Student: The target is large ribosomal subunit protein uL23: MSIIIRPIVTEKVTKESEVLNRFGFVVDKKANKVQIKKAVEAAYGVTIVSVNTMNVRPDRSTKYTKSGLISGKTNAIKKAIVQVQEGETIDFYNNI

The starting binder is: GRRELIEEAIDNVLFFILLIFDDDNWVLEDVIFEEDKEKGEIEITLYFRNRKTGKRVEAEVYYVKVGGEYKIDEMYLYPEEDN

This is the structural model for those sequences.
Amino acid sequence: MSIIIRPIVTEKVTKESEVLNRFGFVVDKKANKVQIKKAVEAAYGVTIVSVNTMNVRPDRSTKYTKSGLISGKTNAIKKAIVQVQEGETIDFYNNI
Amino acid sequence: GRRELIEEAIDNVLFFILLIFDDDNWVLEDVIFEEDKEKGEIEITLYFRNRKTGKRVEAEVYYVKVGGEYKIDEMYLYPEEDN
Repeated sequence: MSIIIRPIVTEKVTKESEVLNRFGFVVDKKANKVQIKKAVEAAYGVTIVSVNTMNVRPDRSTKYTKSGLISGKTNAIKKAIVQVQEGETIDFYNNI
Repeated sequence: GRRELIEEAIDNVLFFILLIFDDDNWVLEDVIFEEDKEKGEIEITLYFRNRKTGKRVEAEVYYVKVGGEYKIDEMYLYPEEDN
């Protein structure tokens, strides 16, 4: 099971990435910050100084428990922003 | 302080909103700051509206105190859904 599902690459995001040296990914919803850091470092050969995650569209009634994602049509998606060490960057040309 | 934490929360959420919607027309409408000093926890709730579409999103940013400083722990985003 892959921790990183795919990078998020759009024109507007790319502009912000170049300015801030921050890069966005869709990640496994069960992934934690440590796993994401290691996966990105391994995949792209860069040093990650911080990771923040966002849980998109969790059910409000289930934010106390993970069992609320047992509905047959969960669209819960986790996204991550990684901060890359100054002097390094990530090449998204490997987006397959 | 409070102001710096709110600014940090806004900054992070706006970048996530850009990642999610590919749209930079979102503006902040309201902020709720809640602190539990005994637990060393802060919750910042942010309300954004899209200037172009009028749609709304709510974000929750949770801070925990680590080594005497508040750090972002988890974030949640609740886009406006069709009902």

All the structures and changes in binding here are predictions, not measurements.

Is F16Y+L77D bad news for binding?

Tutor: Yes, predicted binding suffers. Phe16, on the binder's helix, lies against target Asn52, Thr53, Met54, Lys79, Ala80 and Ile81, while tyrosine keeps only Met54 and Lys79. On the binder's fourth strand, Asp77 retains leucine's backbone hydrogen bonds but loses its packing against target Met54. A charge probably suits that greasy spot poorly, though either edit could be responsible. The starting design remains the current lead.

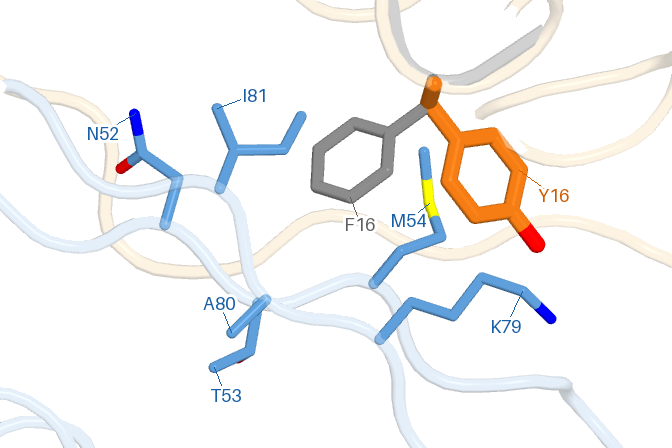
F16Y, with the old side chain in gray, the new one in orange, and target residues including Asn52, Met54 and Lys79 in blue. Throughout, dashed lines are the polar contacts of just the one model drawn; a bond that most other predictions lack is treated as absent in the text.

Student: What happens to affinity with D22L?

Tutor: Predicted affinity falls. Asp22, in a binder loop, both touches target Thr10 and hydrogen-bonds to it. Leucine still touches it, but its side chain cannot form that bond, which likely explains the drop.

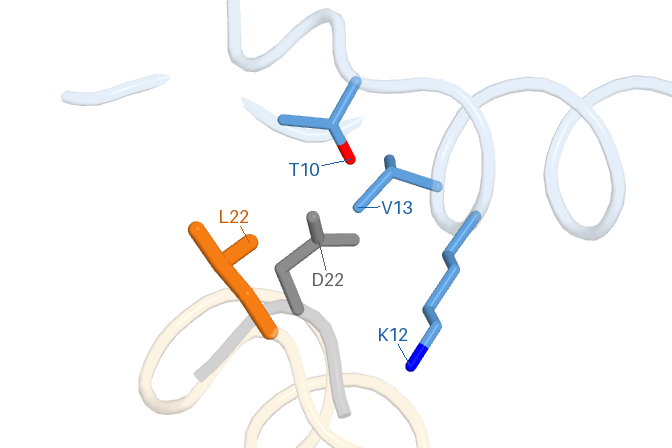
D22L beside target Thr10, Lys12 and Val13.

Student: Does E81D sacrifice binding strength?

Tutor: No, modelled strength is preserved. Shortening this binder loop residue removes its salt bridge to target Arg57, so that pairing seems to add little. A tie leaves the current lead in place.

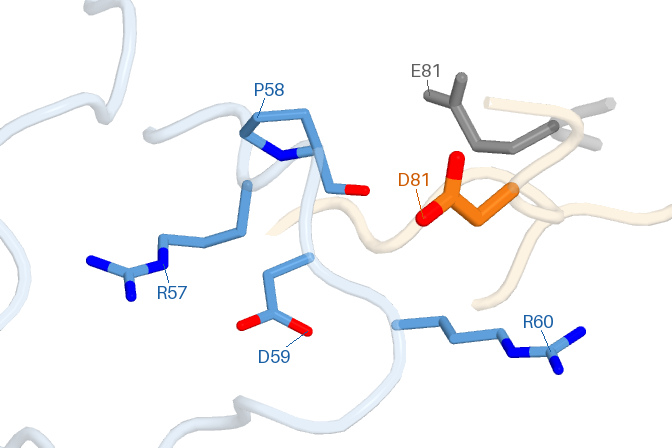
E81D with target Arg57, Pro58, Asp59 and Arg60.

Student: Is D73G a problem for binding?

Tutor: No, the prediction is neutral. This fourth-strand residue hydrogen-bonds to target Lys33 through the backbone, which glycine can do too.

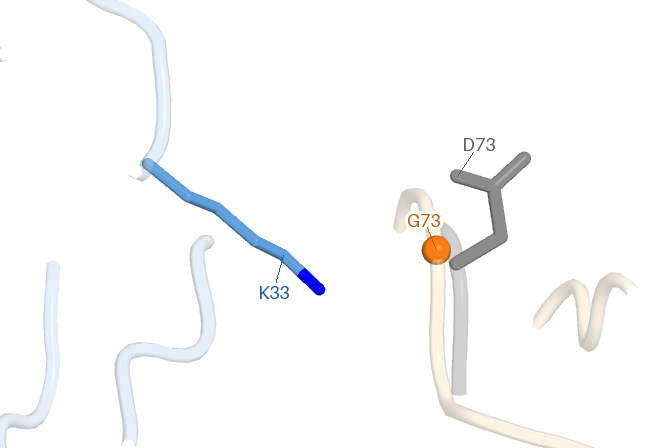
D73G beside target Lys33.

Student: How does affinity respond to N12I+Y76F?

Tutor: Computed affinity rises, and this becomes the current lead. On the helix, Ile12 trades a hydrogen bond to target Asn52 for packing against Asn52 and Ile81. On the fourth strand, Phe76 stays against target Asn55 but leaves Pro58 for Tyr64 and Ile70, and binder Tyr62 also meets target Tyr64. Added nonpolar contact plausibly helps, but neither edit can take sole credit.

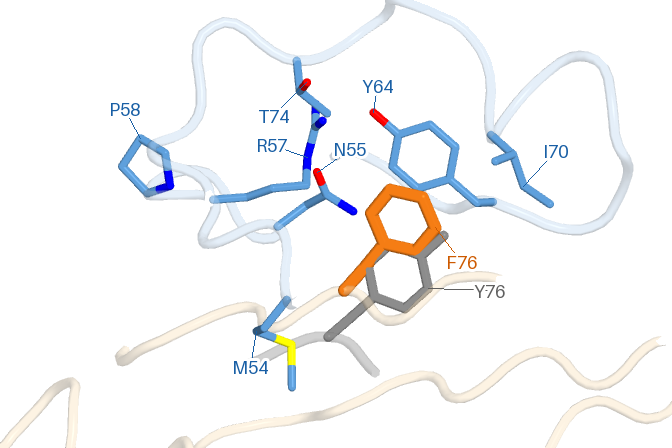
Y76F among target Asn55, Pro58, Tyr64 and Ile70.

Student: Does I10T cost any strength?

Tutor: No, predicted strength holds. Neither residue at this helix position makes lasting contact with the target. Nearby, binder Val13 gains target Met54 while binder Ile12 loses target Ile81.

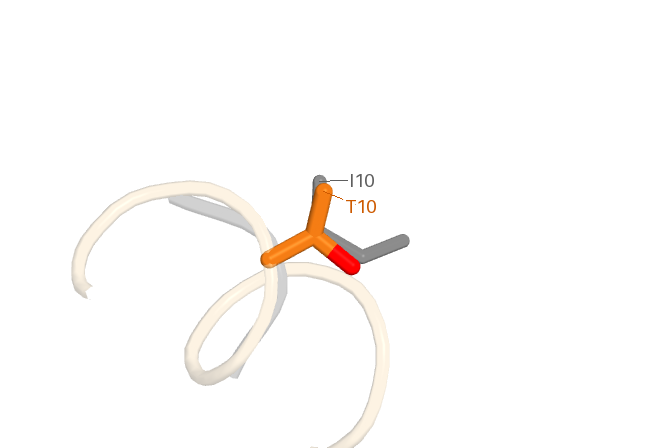
I10T, with no target residue close enough to draw.

Student: Is L19F+D22P+E81R bad news?

Tutor: Yes, modelled binding suffers badly. On the helix, Phe19 meets the same target residues as leucine, Ile8, Val13, Gly24 and Ile81, but may crowd them. Pro22 loses the hydrogen bond to target Thr10 and only grazes it, while Arg81 finds no stable partner. The lost bond echoes D22L, although this step cannot apportion the blame.

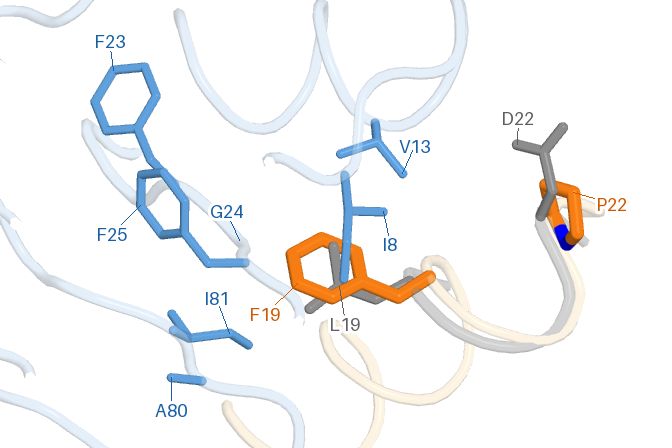
L19F+D22P with target Ile8, Val13, Gly24 and Ile81.

Student: What does G54N do to affinity?

Tutor: It holds steady in the prediction. This position on the binder's third strand stays clear of the target with either residue.

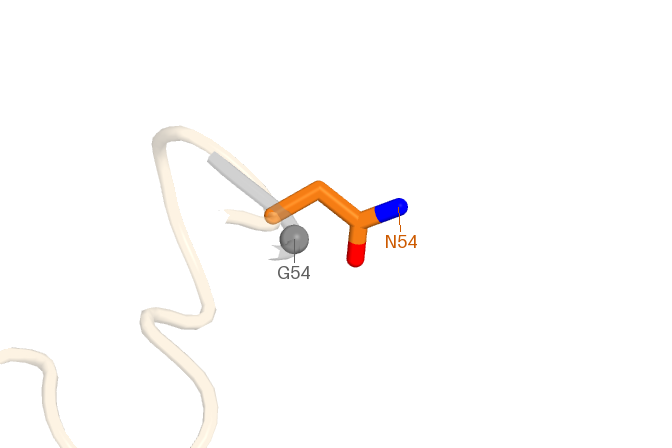
G54N, with no target residue near enough to show.

Student: Does D23K+M75Y sacrifice strength?

Tutor: Yes, predicted strength drops. Binder loop residue 23 only brushes target Lys12 either way, though lysine brings like charges together. On the fourth strand, Tyr75 adds hydrogen bonds to target Asn52 and Thr53, while binder Ile12 loses target Ile81. The contacts don't clearly explain the drop; repulsion or the ring's bulk might.

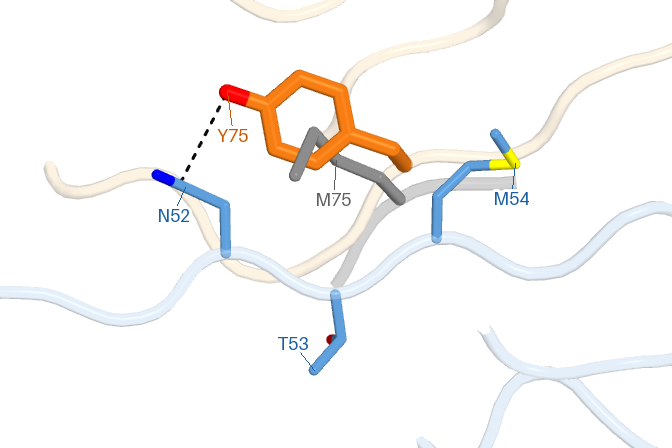
M75Y against target Asn52, Thr53 and Met54.

Student: Does E60T spell trouble for binding?

Tutor: No, computed binding is about the same. Glu60, on the binder's third strand, forms a salt bridge with target Lys63 that threonine gives up. Water competes for such charges, which may be why the loss matters so little.

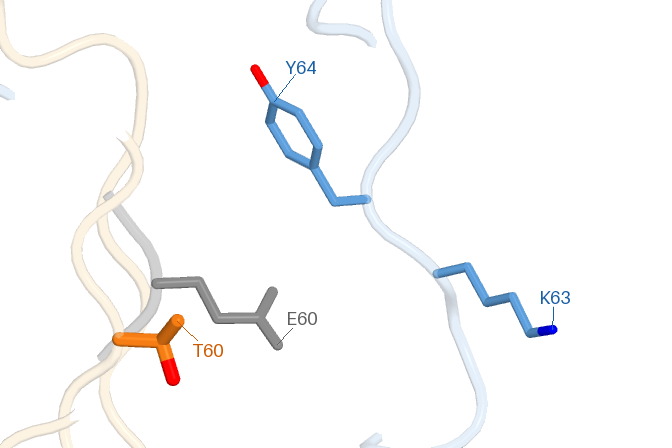
E60T near target Lys63 and Tyr64.

Student: What happens to affinity when D73Q+E74Y+Y78Q goes in?

Tutor: Predicted affinity falls sharply. In the current lead, these fourth-strand residues respectively graze target Lys33, hydrogen-bond to Asn55 and rest against Arg60. The variant cannot be placed reliably on the target, so its new contacts are unknown. Removing two acids and an aromatic contact beside a positively charged surface may be too much at once.

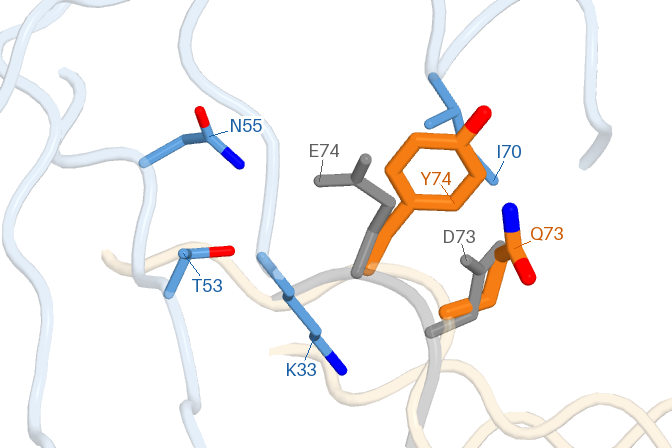
D73Q+E74Y laid onto the earlier design's pose, with target Lys33, Thr53, Asn55 and Ile70.

Student: Does V57E+M75L give up any strength?

Tutor: No, expected strength is preserved. On the binder's third strand, Glu57 gains a salt bridge to target Arg57 where valine has no partner. Leu75 keeps the packing against target Met54 and the backbone pairing with Asn55, and exchanges Asn52 for Thr53. Leucine looks a fair nonpolar substitute, unless the two edits offset each other. Neither is carried forward.

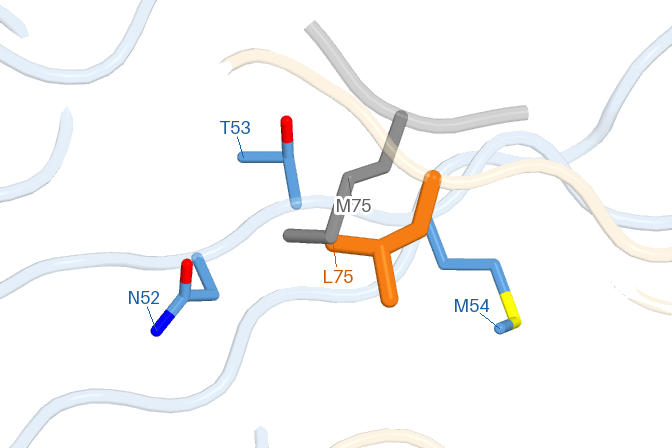
M75L beside target Asn52, Thr53 and Met54.

Student: Is I20T+F48Y+Y63L bad for binding?

Tutor: No, good news: predicted binding rises, and all three edits join the current lead. On the helix, Ile20 rests against target Val56 and Lys79, whereas Thr20 hydrogen-bonds to Lys79. Binder strand positions 48 and 63 have no lasting target contact before or after. The new bond may help, but so may changes within the binder's own fold.

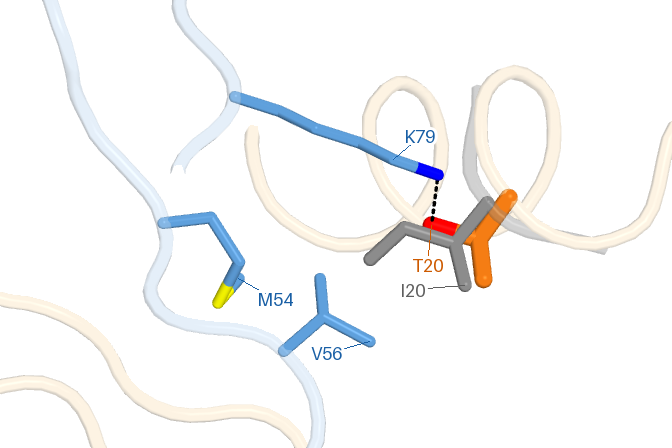
I20T with target Met54, Val56 and Lys79.

Student: Where does affinity go with M75Q?

Tutor: Modelled affinity falls. Glutamine keeps the backbone bonds to target Asn55 and the contact with Met54, and adds a hydrogen bond to Thr53's backbone, but stops packing against Asn52. Binder Tyr62 also loses target Tyr64. Burying a polar amide probably costs more than the new bond repays.

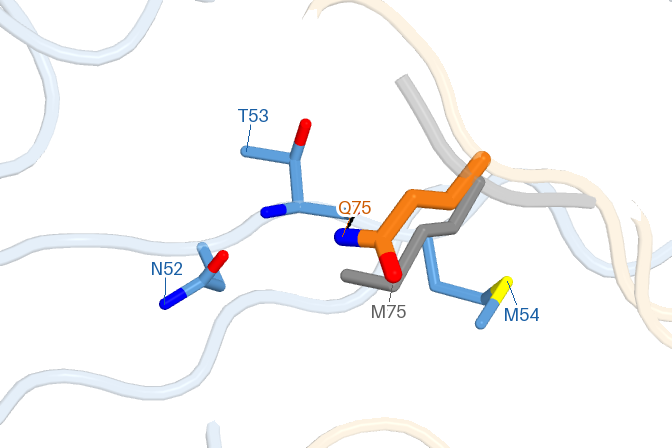
M75Q next to target Asn52, Thr53 and Met54.

Student: Does F16G sacrifice binding strength?

Tutor: No, predicted strength improves, making this the current lead. Phenylalanine's broad contact disappears, and glycine only skims target Met54 and Ile81. Elsewhere, binder Phe15 gains target Phe23, binder Leu19 gains a backbone hydrogen bond to target Lys79, and binder Glu74 bonds to target Thr53. Removing the ring may let its neighbours settle better, which would also fit the earlier loss with the larger tyrosine.

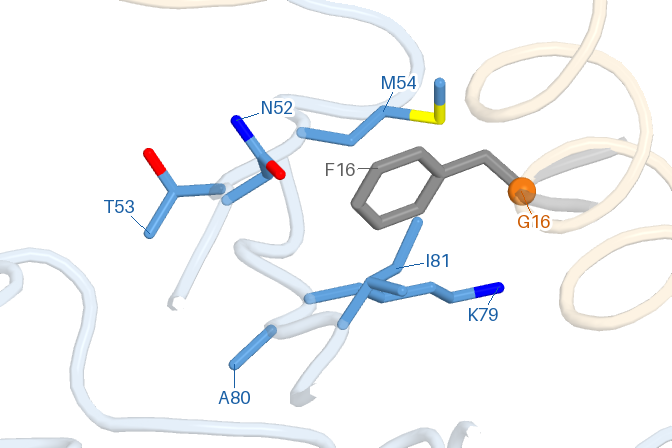
F16G facing target Asn52, Met54, Lys79 and Ile81.

Student: Is K71E+F76Y+Y78F bad news?

Tutor: No, it is predicted to be neutral, so the current lead stays. All three sit on the fourth strand, where position 71 engages the target in neither form. Tyr76 keeps target Asn55 but loses Pro58, and Phe78 moves from target Pro58 and Arg60 to Arg57. Either ring apparently finds adequate packing here.

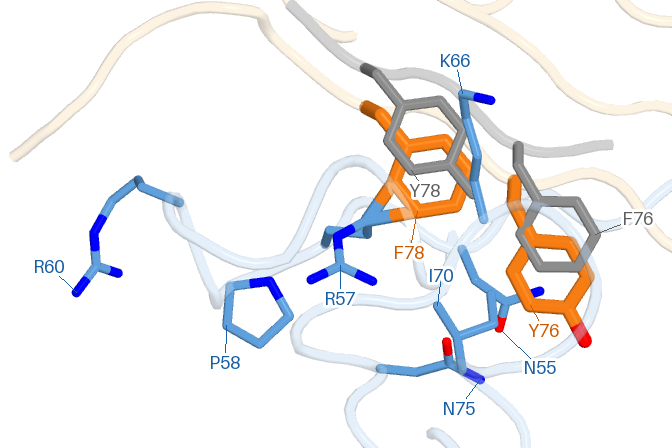
F76Y+Y78F among target Asn55, Arg57, Pro58 and Arg60.

Student: What happens to affinity with D11Q+L19W+M75L?

Tutor: Computed affinity falls a long way. On the helix, Gln11 loses aspartate's salt bridge to target Arg22. Trp19 keeps leucine's packing partners and spreads onto target Lys79 and Ala80, but loses the backbone bond to Lys79. Leu75 keeps its backbone pairing with target Asn55, though not with Thr53. Since M75L appears in an earlier neutral step, the lost charge and the bulky tryptophan are likelier causes, but neither is isolated.

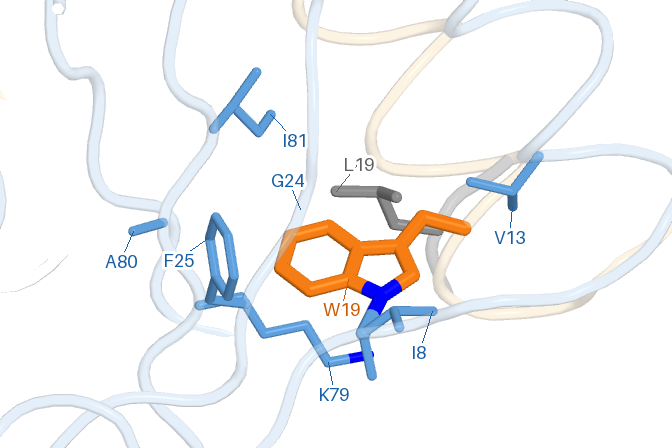
L19W against target Ile8, Val13, Gly24, Lys79 and Ile81.

Student: Which design comes out best overall?

Tutor: The one carrying N12I+F16G+I20T+F48Y+Y63L+Y76F. It is predicted to bind far better than the start, and its interface is modelled with confidence.

Its sequence is: GRRELIEEAIDIVLFGILLTFDDDNWVLEDVIFEEDKEKGEIEITLYYRNRKTGKRVEAEVYLVKVGGEYKIDEMFLYPEEDN

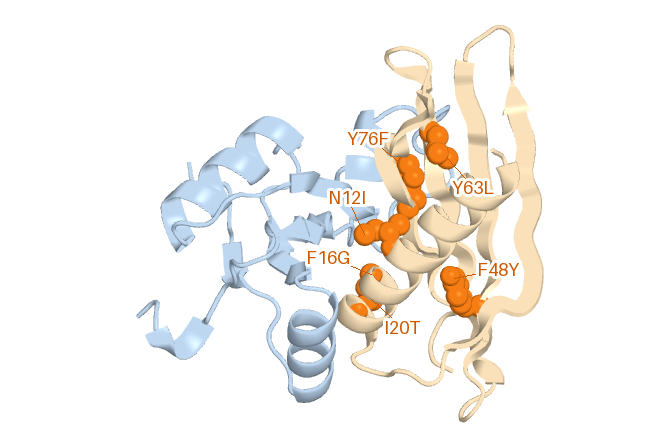
The whole final complex, with the target in pale blue, the binder in pale orange, and side chains that differ from the start as orange spheres.

Student: So what does this target want from a binder?

Tutor: The predictions favor a helix and a strand working together. On the helix, nonpolar Ile12, Phe15, Leu18 and Leu19 cover the target surface around Ile8, Val13, Leu20 and Ile81. Glycine is preferred to a ring at binder position 16, so more contact from one residue is not always better. Around this patch, binder Asp11, Thr20 and Asp22 supply polar partners for target Arg22, Lys79 and Thr10 respectively, with the clearest evidence for Asp22.

On the fourth strand, Met75 and Leu77 pair their backbones with the target's at Thr53, Asn55 and Arg57, and lay nonpolar side chains on its Met54. Binder Glu74 adds hydrogen bonds, and aromatic rings at 76 and 78 pack around target Pro58.

The predictions argue against leucine at binder position 22 and glutamine at 75. Less certainly, because those edits come in groups, they discourage large rings at 19 or 75, a charge at 77, losing the acid at 11, and replacing 73, 74 and 78 together. The salt bridges from binder positions 60 and 81 appear dispensable.